Interviewer: What is the target?

Designer: It is bL25, a protein of the large ribosomal subunit from Finegoldia magna. The binder is a helical minibinder of 76 residues. All the structures and binding outcomes we discuss come from computation, and none is a measurement.

Interviewer: The target's sequence is: MTNYKLDMQKRDKVGSNAVRKLRVKELIPGVIYGKDFEPINVTVDEKELRKVHLMAGTSSLIDVKVDGEEHTVIIKDVQKHPFKNHYVHVDFKEIKMGEVANFTIPVVLEGRDEIRLQPSVLMQLLDEVEIECLPKNLPNEAAVSVIDMQYGDTFEVKDLDVFKNPDIKVLNDETEAVCSLSEPKEEVIEEDVEEVSADVPTVSETEEEDAE

And the starting binder is: SYRRLLKMNYRRMLRERSREAMQVIGKMEETIELHYELGGNGEFEEEERAFLEKLMAELMKLFQIMARIYRKLMAA

Co-folded model of the target and the binder:
Amino acid sequence: MTNYKLDMQKRDKVGSNAVRKLRVKELIPGVIYGKDFEPINVTVDEKELRKVHLMAGTSSLIDVKVDGEEHTVIIKDVQKHPFKNHYVHVDFKEIKMGEVANFTIPVVLEGRDEIRLQPSVLMQLLDEVEIECLPKNLPNEAAVSVIDMQYGDTFEVKDLDVFKNPDIKVLNDETEAVCSLSEPKEEVIEEDVEEVSADVPTVSETEEEDAE
Amino acid sequence: SYRRLLKMNYRRMLRERSREAMQVIGKMEETIELHYELGGNGEFEEEERAFLEKLMAELMKLFQIMARIYRKLMAA
């Protein structure tokens, strides 16, 4: 079921200077690694990697060709330049469909715009969860419904739908907080007003209303 | 007071959804840009079309949510 493809080439040159020269040529150094698999140093076109990374993320299978040899991988880690929109290095993990592997998937709070208790502030405390499963059982997300949360509620990893799935082992601590719901306070409201840059539009409108 | 807190809560919610909408728009723009940078001619591949359609659906959902929040903000 993989819909993503990426061509690569083996590279023999390693080290900081060789890697820097690759990035100048819009080629990204990377590694394919796996269990019982000797790591393969690879080179991939930056724009093709960016396209696949944008569409597939870290939780979708990618069919790769390394000098014509086919592998099934996921993007395990991507290193980006902190100030430029450049990829620096990419790690791929080879996936064998019959073996369990570790995956990172996003946490989704279902119904966050439909929470019955209002006014309220929902804080998401965990954005991703690490799981272990067979690739065929890999879900797109870990989810929990927040519609019926009460003030002071905190949902934990054990409340995620994937935690209840016997085919999936969640590696995060089951008591790690995922989200919390609270009643908003005046201090939070004042912080939001300052962020809106109150020098121009807020002051002018307030004076007109008050002057009446 | 209760109405002031509701109004500020709706403003925060609207701001958050706006940021998410802009992120979705950015992903759509990047996907389209990469298509052409990689030699495309505007005939998007199946996976590109599916991804763009998913992003468009997400954006439409966000706009509907933002419209509801806006109406609640103006009524508060």

Where do they meet?

Designer: One part of the site is a target helix bearing Lys47, Arg50, Lys51, Leu54 and Met55, with Tyr4 nearby. Another is formed by loop residues, including Arg112, Asp113, Gln118, Pro119 and Glu186. The binder's first helix reaches both, and its second adds further contacts.

Interviewer: Each mutant is compared with the reference, the best design so far. What does Arg4→Tyr do in the binder's first helix?

Designer: Arg4 only grazes the target's Glu186, and the mutation is predicted to be neutral. Tyrosine grazes the same residue, so the positive charge seems to contribute little here.

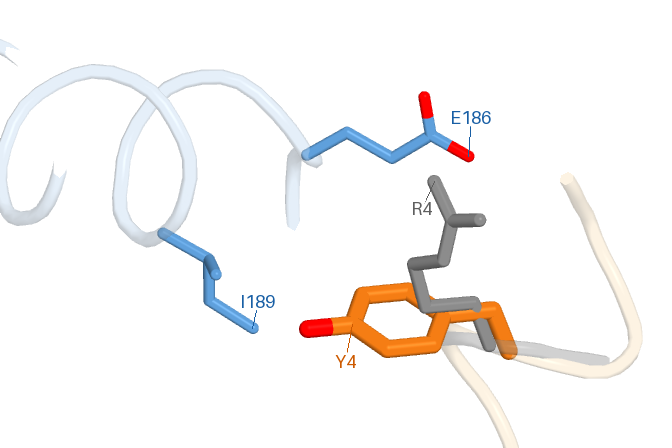
Arg4→Tyr near Glu186 and Ile189, with the old side chain in gray, the new one in orange and target residues in blue. Here and below, any dashes link polar atoms that lie close in one sampled model; the text counts only contacts that most of the models share.

Interviewer: And Arg19→Lys, on the same helix?

Designer: Arg19 has no lasting contact with the target. The mutant scores about level with the reference. The pose shifts, but lysine keeps the charge and finds no stable partner either.

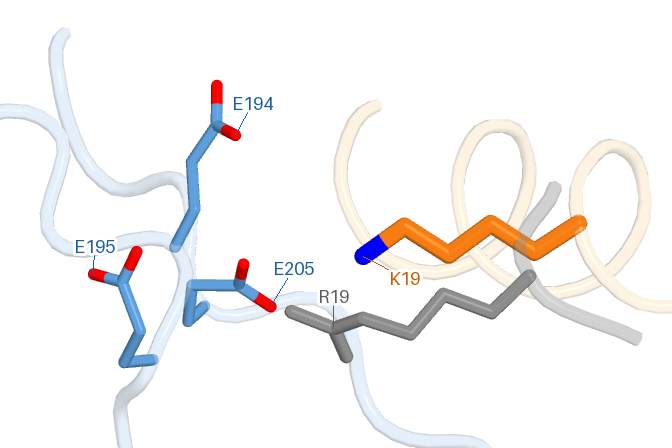
Arg19→Lys with the target's Glu194, Glu195 and Glu205.

Interviewer: What about the opposite exchange, Lys7→Arg?

Designer: Lys7 also lacks a regular partner, and predicted binding is unchanged. Arginine stays free too. The pose moves, with the binder's Leu5 settling against the target's Pro119 and its Glu48 no longer packing against the target's Lys51, to no evident net effect.

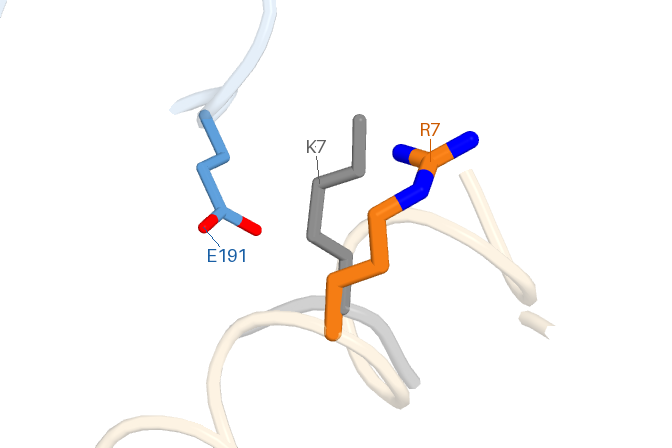
Lys7→Arg with the target's Glu191.

Interviewer: How does Glu20→Lys fare?

Designer: Glu20, in the first helix, forms a salt bridge with the target's Arg112. This mutant ranks far worse, and no reliable bound arrangement emerges, so I can't describe new contacts. The likely trouble is that lysine both removes an attraction and brings positive charge toward an arginine.

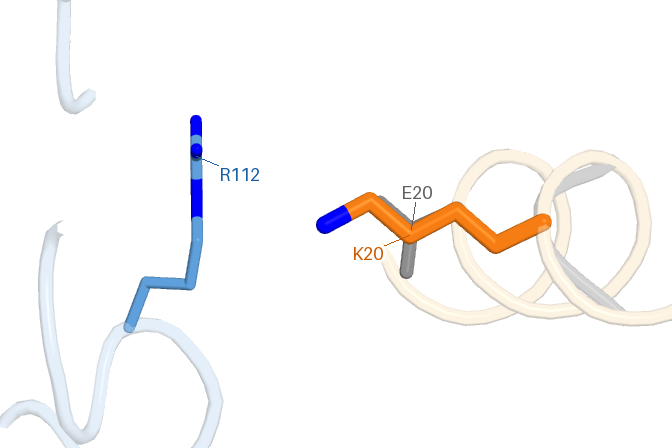
Glu20→Lys with the target's Arg112.

Interviewer: What happens with Arg12→Tyr?

Designer: Arg12 brushes the target's Ser120 and Val121. The modelled interaction stays about as strong. Tyrosine makes no persistent contact, while the binder's Leu5 again picks up Pro119. Arginine's light touch appears dispensable.

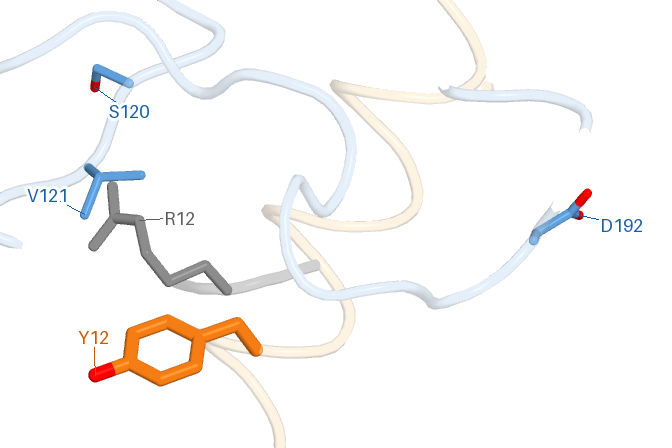
Arg12→Tyr with the target's Ser120, Val121 and Asp192.

Interviewer: Further along the first helix, what about Glu30→Thr?

Designer: Glu30 lies against the target's Arg50 and Leu54 and forms a salt bridge with that arginine. The mutation is predicted to be strongly deleterious, and the binder's placement becomes uncertain. Threonine is short and uncharged, so it probably sacrifices both packing and charge pairing. Its branched side chain also suits helices less well, and this mutant can't separate those effects.

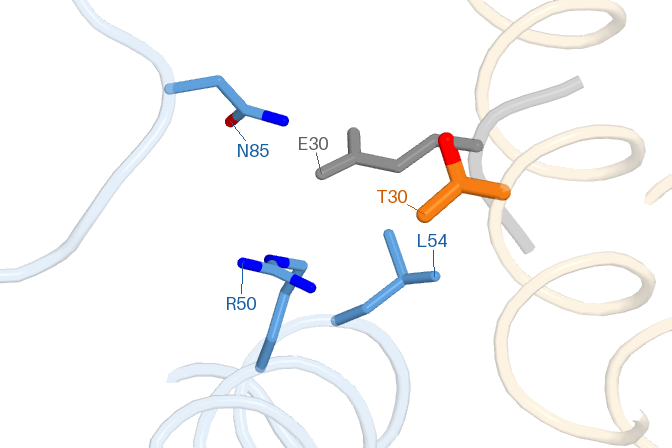
Glu30→Thr with the target's Arg50, Leu54 and Asn85.

Interviewer: And Arg12→Leu?

Designer: The reference still has arginine there, lightly touching the target's Ser120 and Val121. Leucine ranks about the same. It just skims the target's Asp192. With tyrosine also neutral, this looks like a tolerant position at the edge of the interface.

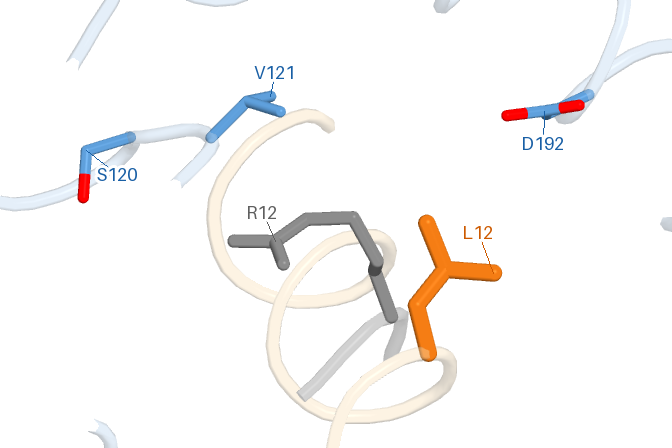
Arg12→Leu with the target's Ser120, Val121 and Asp192.

Interviewer: In the second helix, what does Ile65→Thr do?

Designer: Ile65 rests against the target's Asp113. Predicted binding is improved, and this mutant becomes the reference. Threonine still rests on Asp113, while the binder's Leu5 gains packing with Pro119 and its Arg17 with Arg112. A smaller, polar side chain may be a more comfortable neighbour for a carboxylate. No new hydrogen bond appears, though, and the Leu5 contact also occurs in neutral mutants, so the contacts don't fully explain the gain.

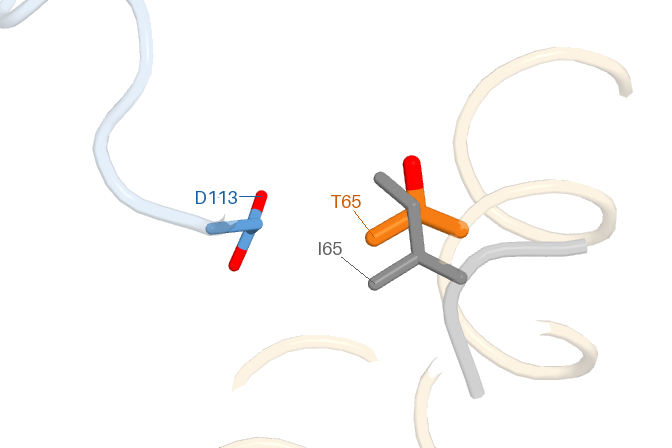
Ile65→Thr with the target's Asp113.

Interviewer: With Thr65 in place, what about Ser18→Ala?

Designer: Ser18, in the first helix, doesn't engage the target in any consistent way. The mutation is predicted to be neutral. Alanine makes no contact either, and its usual preference for helices brings no visible benefit.

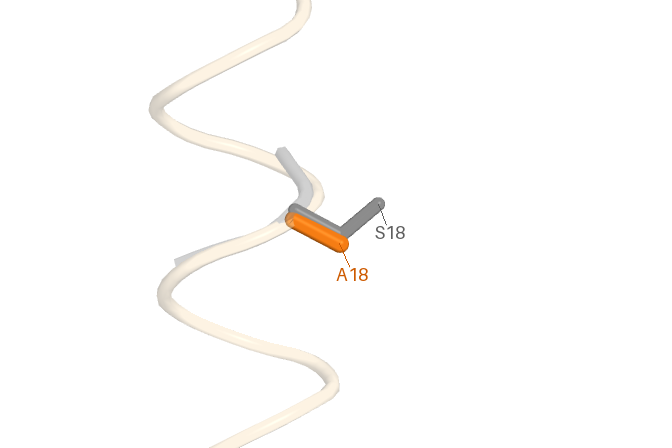
Ser18→Ala, with no target residue close enough to be drawn.

Interviewer: How about Thr31→Leu?

Designer: Thr31, also in the first helix, only just reaches the target's Leu54. The mutant scores above the reference and replaces it. Leucine nestles against the target's Lys51, Leu54 and Met55. Its longer, nonpolar side chain probably fills space that threonine leaves open, covering two hydrophobic residues and the hydrocarbon stem of the lysine.

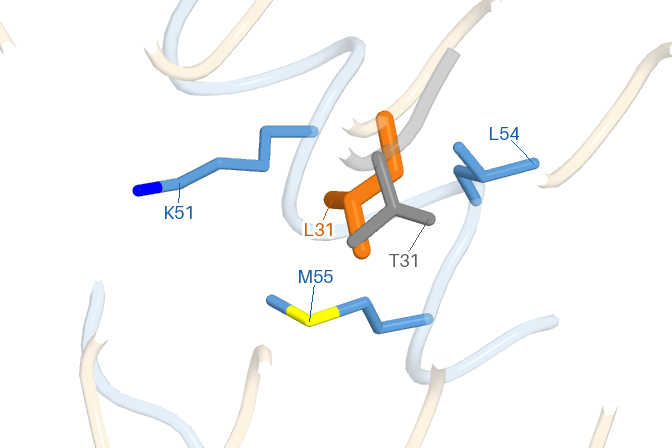
Thr31→Leu with the target's Lys51, Leu54 and Met55.

Interviewer: The reference now carries Thr65 and Leu31. What does Tyr2→His do to it?

Designer: Tyr2, at the start of the binder, leans on the target's Pro119. Predicted binding is essentially unchanged. Histidine makes only glancing contact with Gln118 and Pro119, and the binder's Leu5 loses its packing on the target's Pro184. Aromatic rings often pair well with proline, but close packing here seems optional.

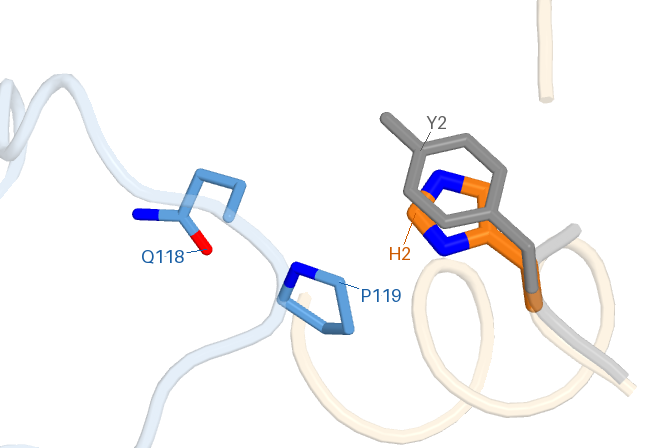
Tyr2→His with the target's Gln118 and Pro119.

Interviewer: And Arg17→Tyr?

Designer: Arg17, in the first helix, forms a salt bridge with the target's Asp113 and lies against Arg112, despite their like charges. The modelled interaction gets weaker, so arginine stays. Tyrosine packs against both residues and hydrogen-bonds to the backbone of Asp113. Elsewhere, the binder's Arg68 pairs with Asp113 and its Glu48 packs against Lys51, while Leu5 loses Pro184. I infer that these new contacts don't make up for the original salt bridge.

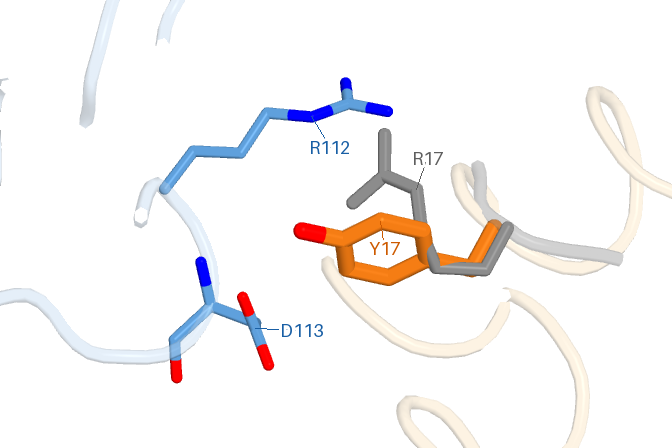
Arg17→Tyr with the target's Arg112 and Asp113.

Interviewer: What comes of Tyr2→Arg?

Designer: Again the mutation replaces the ring resting on the target's Pro119, and the mutant ranks alongside the reference. Arginine keeps that packing and adds a hydrogen bond to the backbone of Gln118. Since histidine does about as well with less contact, side-chain identity seems to matter little at this end.

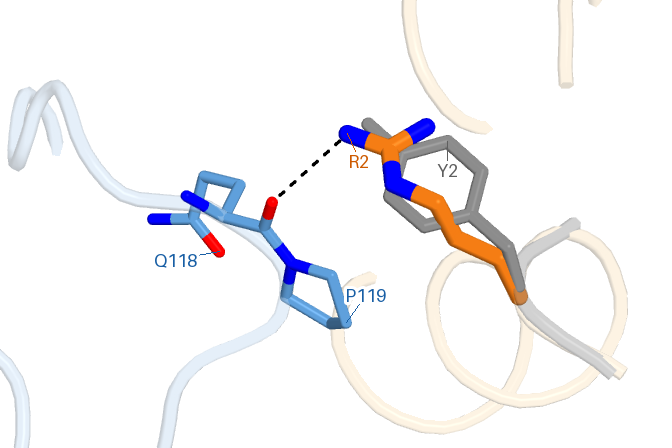
Tyr2→Arg with the target's Gln118 and Pro119.

Interviewer: What about Gly39→Tyr, in the loop between the binder's helices?

Designer: Gly39 has no sustained contact with the target. The mutant scores neither clearly above nor below the reference, so glycine stays. Tyrosine hydrogen-bonds to the target's Glu48 and Lys51, and the binder's Glu45 forms a salt bridge with Lys51. Such polar contacts compete with water, which may be why they add so little.

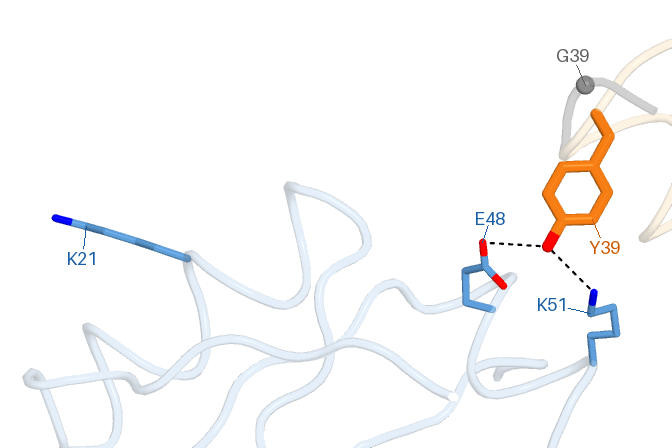
Gly39→Tyr with the target's Lys21, Glu48 and Lys51.

Interviewer: How does Glu47→Val turn out?

Designer: The binder's Glu47, in the second helix, sits against the target's Tyr4 and Met55. The mutation is predicted to be beneficial and is carried forward. Valine keeps both contacts and adds the target's Thr2, while the binder's Glu48 now packs against Met55. That largely nonpolar surface probably suits a compact hydrophobic side chain better than an acid with no salt-bridge partner.

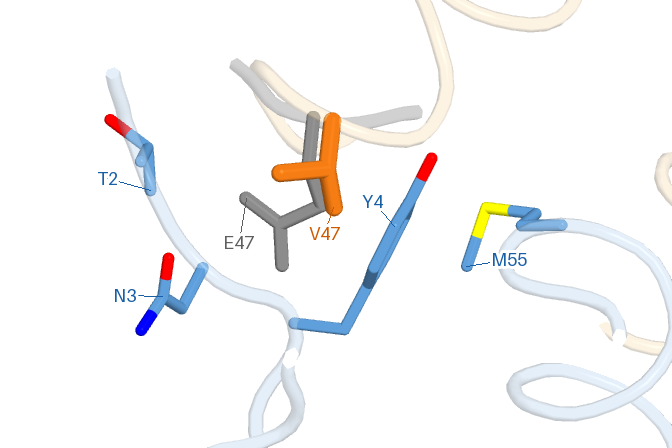
Glu47→Val with the target's Thr2, Asn3, Tyr4 and Met55.

Interviewer: Which design is best overall?

Designer: The one with Thr31→Leu + Glu47→Val + Ile65→Thr. It ranks far better than the starting binder, and its interface is predicted with confidence.

Its sequence is: SYRRLLKMNYRRMLRERSREAMQVIGKMEELIELHYELGGNGEFEEVERAFLEKLMAELMKLFQTMARIYRKLMAA

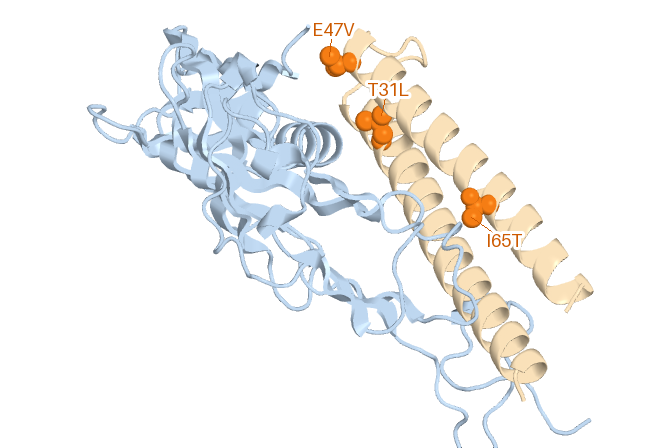
The whole final complex, with the target in pale blue, the binder in pale orange and the side chains that differ from the start as orange spheres.

Interviewer: So what does this target want from a binder?

Designer: The predictions favor nonpolar cover for the patch around the target's Leu54, Met55 and Tyr4, supplied by leucine at binder position 31 and valine at 47. The binder's Leu34, Leu38 and Phe51 also pack along that target helix, though no mutant tests them. Glu30 belongs against the target's Arg50 and Leu54, where its packing persists in the final model even though the salt bridge does not.

At the target's loop, they favor matched charges: the binder's Glu20 facing Arg112 and its Arg17 facing Asp113, with threonine preferred to isoleucine at nearby position 65. Binder positions 2, 4, 7, 12, 18, 19 and 39 tolerate the substitutions tried, and extra hydrogen bonds at 2 or 39 bring no predicted gain. The things to avoid are a positive charge at 20, a short, uncharged residue like threonine at 30, and trading the salt bridge at 17 for aromatic packing.